The target is a DUF2190 domain-containing protein from Pseudomonadota.

Target sequence: MRNHGLVKTFFAAAAFEGYRIVKFGADDDTVALATAPADKSLGVVDMLGASAAGVSCDIVLTGIAEVEYGGPVTRNDDLTADAQGRAVVAASGNRIIGKAMATGVLGDIGSVLLDRGVAA

Starting nanobody, numbered sequentially: QVQLVESGGGSVQAGGSLRLSCAASGQTSNIRKYGWFRQAPGKEREGVAALYTDSGSAYYADSVKGRFTVSLDNAKNTVYLQMNSLKPEDTALYYCAANVLIYLDDGSYVARLYWGQGTQVTVSA

Predicted starting complex, target first:
């Protein structure tokens, strides 16, 4: 299930696969893979990802995005980034990208309602 | 659950055109998106174009915008990549991918990516 709100084009700071969580890079128009629960996650890169630094990529910023799960996820869990920018269940105090819309397991492309914050 | 078979690759001179095909079989009604990807030797796999099956919307990498067009023939379960104004840097193994819904017992769903074997495109100067 997916219902995009705002999608914006950014430049990639490095190569990364599609369906991964990203954060701001060094410049206003760049994004990098989010690789830790403390990263201030911005959104999720769409299917095509980015092949190298400097290429354009489309980032879902609002609405419901598709994101690869990095482990077991239950519907309604708060989600954060793992070391590969996949969505995993957040622990208290982690930054979150949003709320899981579907239960799934490692490798599934699940759904996240984008709602950035900090897990309680 | 879904098989993807690419065809239409070959050799062409710069400025030429090729049309790639990707025939899908199996649980094709569960396909939500098709994608074309390419990988040149020694490089990371690069997303090229995507097509959403529900809306027909197409998306392209900057390097191919205006030159490549993705389209879908629903009756044949076949997605195409029309490649015009080809350049030597378009030389790569081109893969078809599909984002396929997997329905769970509780009526919800996740998706998985399925990949084809690839078809070679070679563009000479």
């Amino acid at each position: 299930m997916r219902n995009h709100g705002l999608v914006k084009t950014f430049f990639a700071a490095a190569a990364f696969e599609g369906y991964r969580i990203v954060k701001f890079g060094a410049d206003d128009d760049t994004v990098a893979l989010a690789t830790a629960p403390a990263d201030k996650s911005l959104g999720v890169v769409d299917m095509l990802g980015a092949s190298a630094a400097g290429v354009s990529c489309d980032i879902v910023l609002t609405g419901i995005a598709e994101v690869e799960y990095g482990g077991p996820v239950t519907r309604n869990d708060d989600l954060t980034a793992d070391a590969q920018g996949r969505a995993v269940v957040a622990a208290s105090g982690n930054r979150i990208i949003g709320k899981a819309m579907a239960t799934g397991v490692l490798g599934d492309i699940g759904s996240v309602l984008l709602d950035r914050g900090v897990a309680a | 659950q879904v098989q993807l078979v690419e065809s239409g690759g070959g050799s062409v001179q710069a400025g030429g055109s090729l049309r790639l095909s990707c025939a899908a079989s199996g649980q094709t009604s569960n396909i939500r998106k098709y994608g074309w990807f390419r990988q040149a030797p020694g490089k990371e796999r690069e997303g090229v174009a995507a097509l959403y099956t529900d809306s027909g919307s197409a998306y392209y990498a900057d390097s191919v915008k205006g030159r490549f067009t993705v389209s879908l023939d629903n009756a044949k379960n076949t997605v195409y990549l029309q490649m015009n104004s080809l350049k030597p840097e378009d030389t790569a193994l081109y893969y078809c991918a599909a984002n396929v819904l997997i329905y769970l017992d509780d009526g919800s769903y996740v998706a998985r990516l399925y990949w084809g074997q690839g078809t070679q495109v070679t563009v000479s100067a």

All structures and binding effects described here are computed predictions, with no experimental measurements behind them.

## Variant 1: G35F

G35F, in the binder's CDR1, is expected to reduce affinity sharply. The glycine only grazes target M47, and with phenylalanine the model finds no reliable binding pose. There is probably too little room for a ring. The starting design remains the template, the best design so far and the basis for the next edit.

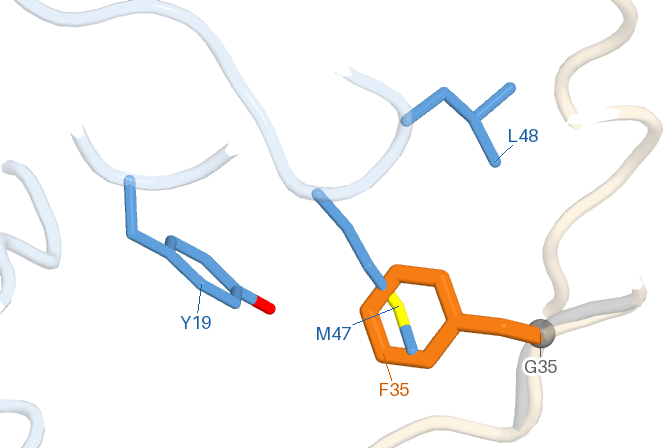
G35F overlaid on the template's pose near target Y19, M47 and L48, with the old side chain in gray, the new one in orange and target residues in blue. The close-ups each come from a single predicted structure, whose polar contacts are dashed; a bond that most other predictions lack is treated as absent in the text.

## Variant 2: Y52R

With Y52R in CDR2, predicted affinity is much lower. The tyrosine hydrogen-bonds to target D46, while the arginine variant cannot be placed with confidence. Arginine could in principle pair with that aspartate, but target R2 is nearby and may repel it. Y52 stays.

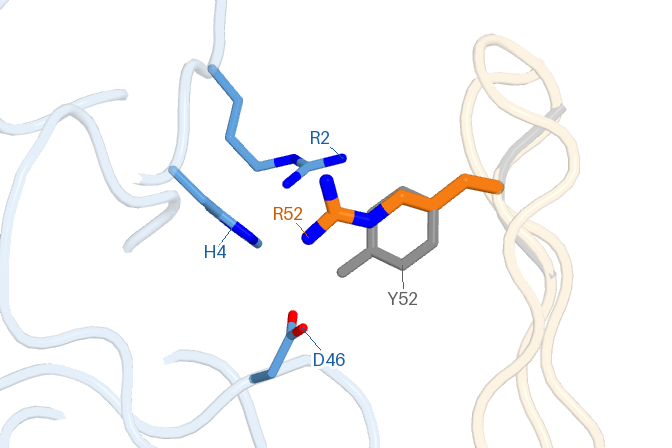
Y52R overlaid on the template's pose, with target R2, H4 and D46.

## Variant 3: R112W

The CDR3 edit R112W comes out far behind in the prediction. In the template, R112 forms a salt bridge with target D108, hydrogen-bonds to the backbone of target L106 and rests against target G107 and D108. Tryptophan yields no dependable pose, plausibly because its bulk cannot replace arginine's charge and spread of hydrogen-bond donors. The edit is dropped.

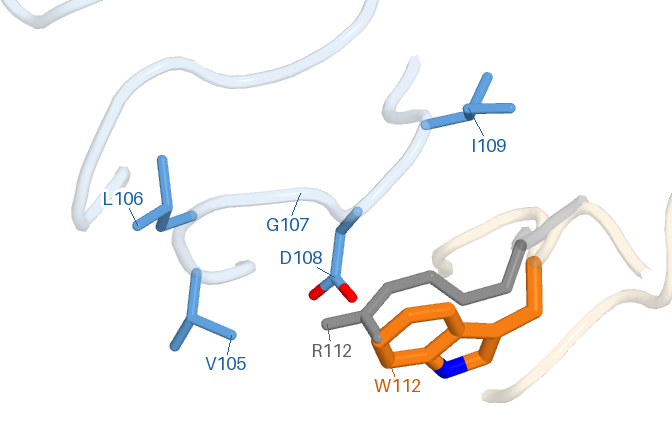
R112W overlaid on the template's pose beside target V105 through I109.

## Variant 4: R112P

R112P makes the nanobody far less likely to bind, by the model, and is also set aside. No convincing complex emerges. Proline cannot form the salt bridge to target D108, and its ring may also distort the neighboring binder residue A111, whose backbone hydrogen-bonds to that of target I109.

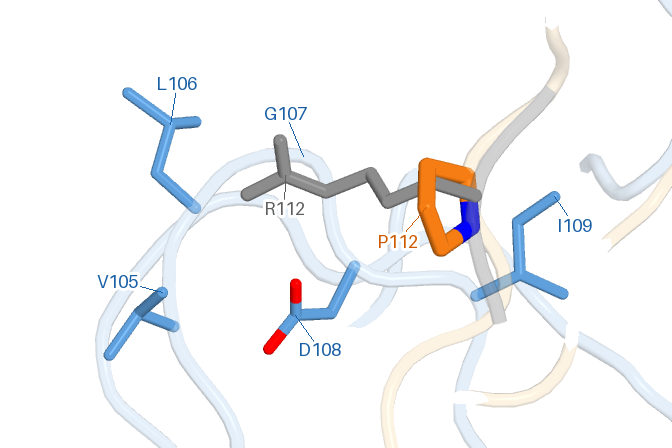
R112P superimposed on the template's pose, with target V105 through I109.

## Variant 5: G35A

Predicted affinity falls steeply with G35A in CDR1. Alanine adds only a methyl group where glycine brushes target M47, yet the pose becomes uncertain. This suggests that the position has no space for a side chain, or needs a backbone shape that glycine adopts most easily. The template keeps G35.

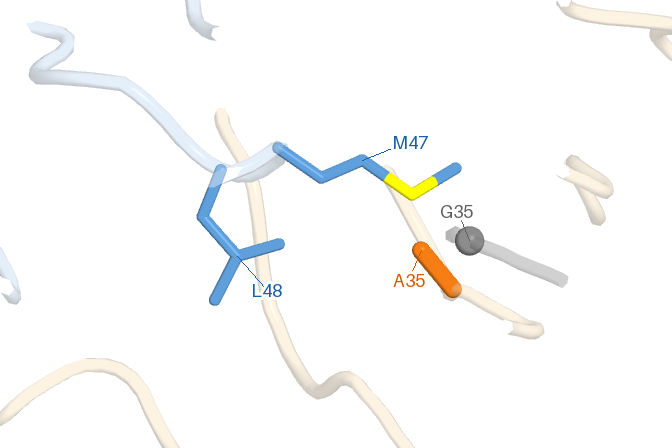
G35A beside target M47 and L48.

## Variant 6: L104K

L104K, in CDR3, is expected to enhance affinity greatly. Leucine makes only light contact with target T103; lysine also reaches target G104 and D108, still lightly. Elsewhere, binder Y52 gains a hydrogen bond to target R2. A polar side chain may suit this loosely packed site better than a hydrophobic one, though such small contact changes do not fully explain the size of the effect. This variant becomes the template.

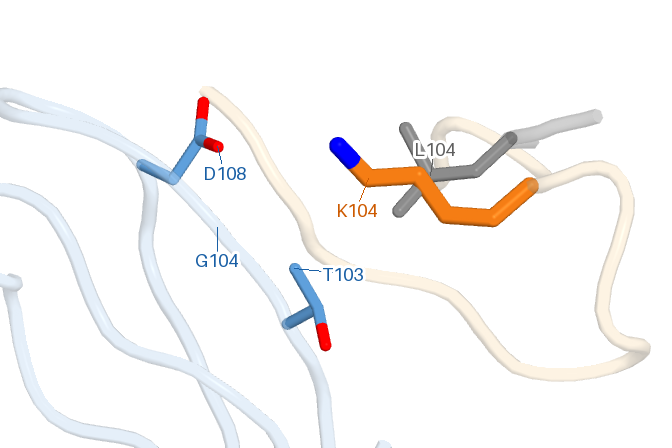
L104K with target T103, G104 and D108.

## Variant 7: N99P

N99P in CDR3 leaves predicted affinity about the same. Asparagine's hydrogen bonds to target Y19 and E66 give way to proline packing against target M47. Binder Y52 also loses its hydrogen bonds to target R2 and D46, and binder A111 its packing against target I109. The new nonpolar contact may compensate in part, but the contacts do not show why these losses cost so little. N99 is retained.

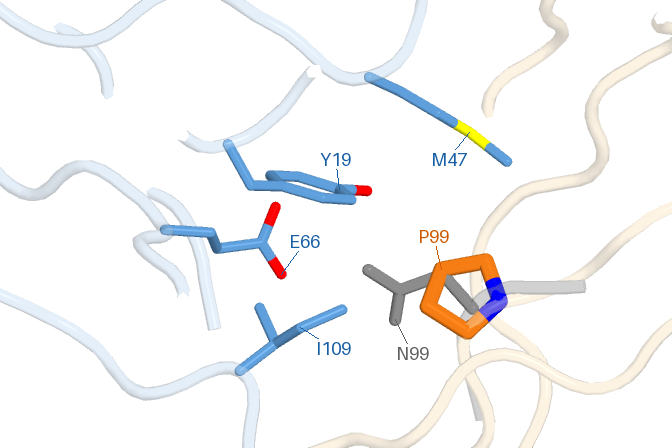
N99P among target Y19, M47, E66 and I109.

## Variant 8: R112I

With R112I in CDR3, predicted affinity is far lower than the template's. Arginine now hydrogen-bonds to the backbone of both target L106 and G107, alongside its salt bridge to target D108. Isoleucine's branched hydrocarbon can supply none of these bonds, which probably explains why the model settles on no pose. The template is unchanged.

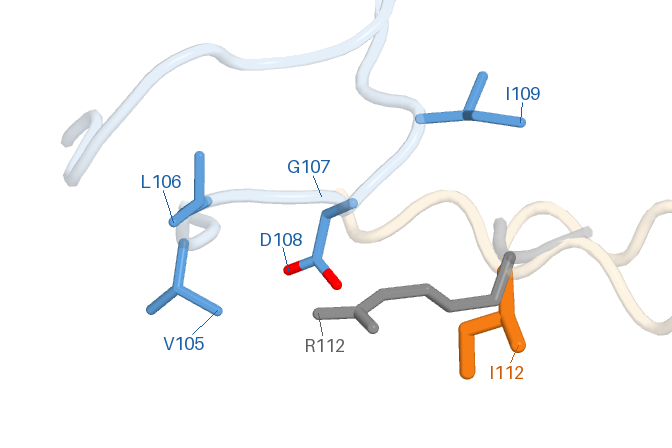
R112I overlaid on the template's pose near target V105 through I109.

## Variant 9: G35R

G35R in CDR1 comes out behind in the prediction. In place of glycine's slight contact with target M47, arginine forms a salt bridge with target E68 and lies near the like charge of target R20. The binder now docks differently, consistent with the original pose having no room for a side chain here. A new salt bridge is therefore no sign of progress by itself, and the edit is not kept.

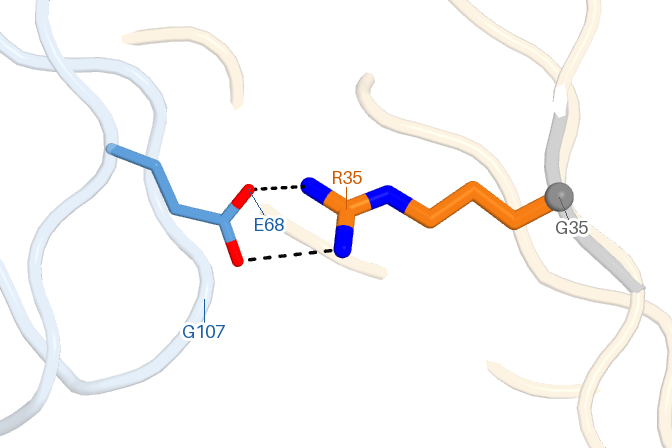
G35R with target E68 and G107, the template binder overlaid on the variant's pose.

## Variant 10: R112Y

By the model, the CDR3 variant R112Y is much less likely to bind. It has no trustworthy pose. Tyrosine can donate a hydrogen bond but offers no positive charge to target D108. Together with tryptophan, proline and isoleucine, it suggests that this site depends on arginine's combination of charge, reach and bonding to the target backbone. R112 stays.

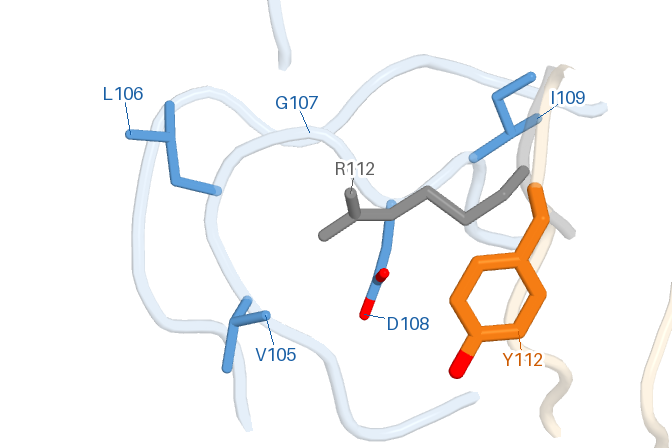
R112Y laid onto the template's pose, alongside target V105 through I109.

## Variant 11: K104Y

K104Y in CDR3 is expected to reduce affinity. Of lysine's light contacts with target T103, G104 and D108, tyrosine keeps only the first. Binder R112 loses its hydrogen bonds to the backbone of target L106 and G107, and binder Y52 its bond to target R2. The bulky ring may shift how CDR3 sits on the target. The template retains K104.

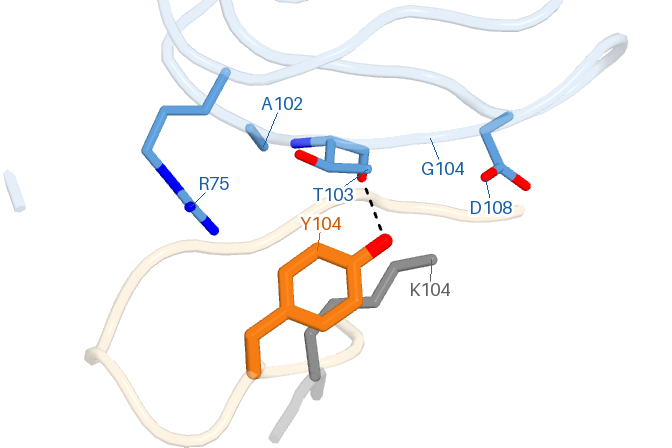
K104Y with target R75, A102, T103, G104 and D108.

## Variant 12: K33E

Predicted affinity rises sharply with K33E, a charge reversal in CDR1. Lysine's salt bridge to target D46 is replaced by a hydrogen bond from glutamate to target Y19, while packing against target M47 persists. The glutamate also sits near target E66, a like charge that would normally be unfavorable.

Changes spread across the interface. Binder D54 gains a salt bridge to target R2, and binder E44 and Y59 settle against target A15 and D46, respectively. Hydrogen bonds disappear from binder Y52 to target R2 and D46, and from binder D62 to the backbone of target S56. In the starting design K33 lies close to target R2, so removing the lysine's charge may help that arginine pair with D54. This variant becomes the template, carrying L104K with it.

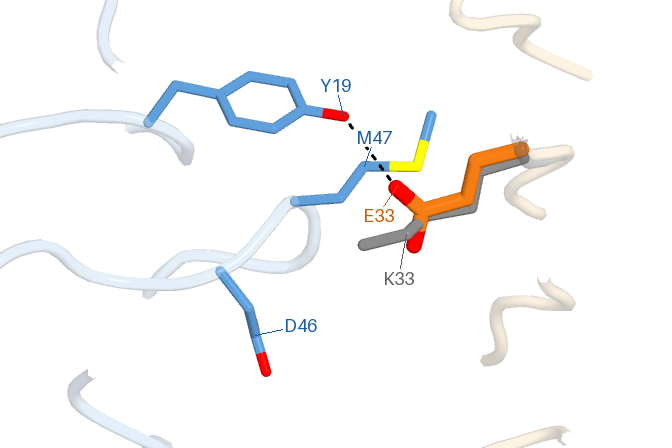
K33E beside target Y19, D46 and M47.

## Variant 13: Y59R

Y59R in CDR2 comes out roughly level in the prediction. Tyrosine's packing against target D46 and L48 is traded for a salt bridge to D46. Binder E46 gains a hydrogen bond to target S51, and binder D62 gains packing and a backbone hydrogen bond at target S56. However, binder F37 and E44 lose their packing against target L48 and A15, and binder R45 loses its salt bridge to target E17. Gains and losses appear to cancel, and Y59 stays.

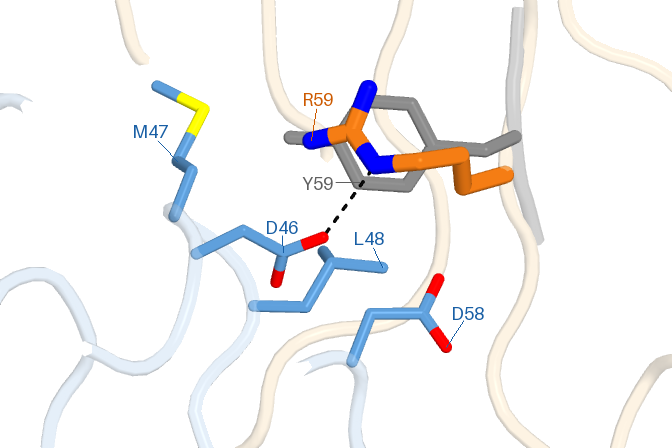
Y59R with target D46, M47, L48 and D58.

## Variant 14: D106A

D106A in CDR3 is expected to have little effect on affinity. The aspartate pairs with target R75 in the starting design but has no consistent target contact in the template, so there is probably little to lose. Alanine just brushes R75. Binder S108 gains a hydrogen bond to the backbone of target T103, while binder Y109 stops packing against target M1. The edit is not carried forward.

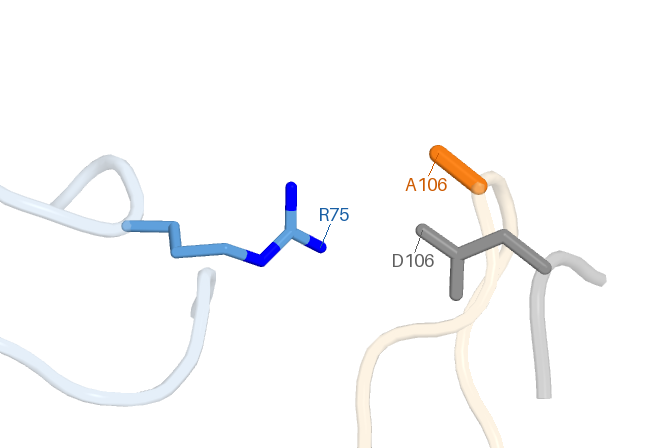
D106A near target R75.

## Variant 15: K104N

With K104N in CDR3, predicted affinity is essentially unchanged. In this template lysine hydrogen-bonds to the backbone of target T103, and asparagine does the same. A polar, nonaromatic donor therefore seems sufficient here, even without a positive charge. The template keeps K104.

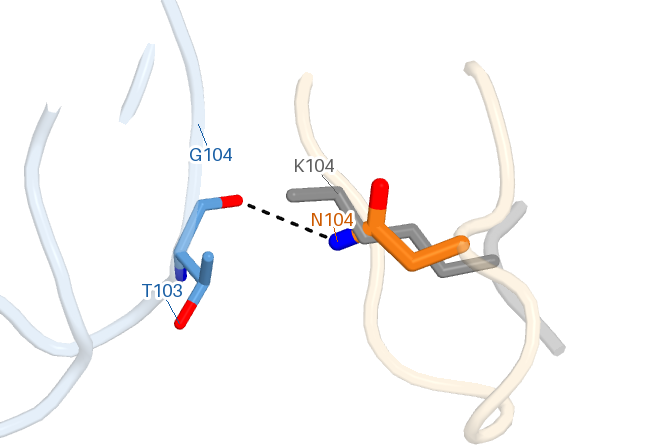
K104N beside target T103 and G104.

## The resulting design

The best design overall carries K33E and L104K. Its predicted affinity is far higher than the starting nanobody's, and its interface is modelled with confidence.

Final sequence: QVQLVESGGGSVQAGGSLRLSCAASGQTSNIREYGWFRQAPGKEREGVAALYTDSGSAYYADSVKGRFTVSLDNAKNTVYLQMNSLKPEDTALYYCAANVLIYKDDGSYVARLYWGQGTQVTVSA

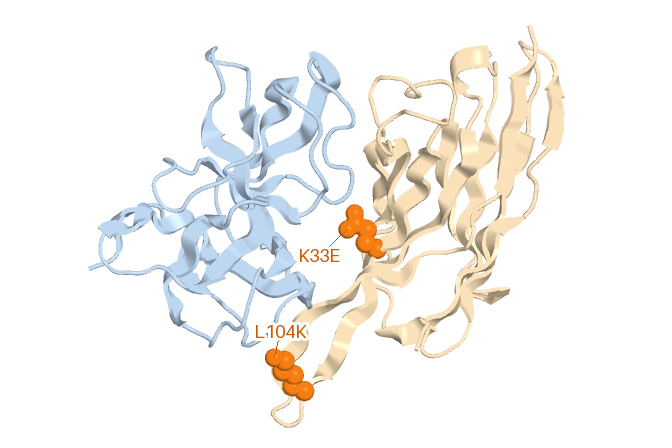
The whole final complex, with the target in pale blue, the binder in pale orange and the K33E and L104K side chains as orange spheres.

The predictions favor a CDR3 laid along target T103 through I109. Binder R112 appears to anchor it, pairing with target D108 and bonding to the backbone of L106 and G107. Beside it, binder A111 and L113 contact target I109, while binder F37 and A50 cover the hydrophobic patch at target M47 and L48, though these supporting positions are untested.

At binder position 104, the model prefers a polar donor, lysine or asparagine, with leucine and tyrosine both trailing lysine. At position 33 it prefers glutamate to lysine, with a hydrogen bond to target Y19 and an accompanying salt bridge from binder D54 to target R2. Binder positions 59, 99 and 106 each tolerate the edit tried, without predicted gain. The predictions argue against adding a side chain at binder G35, putting arginine in place of Y52, or exchanging R112 for an aromatic or nonpolar residue.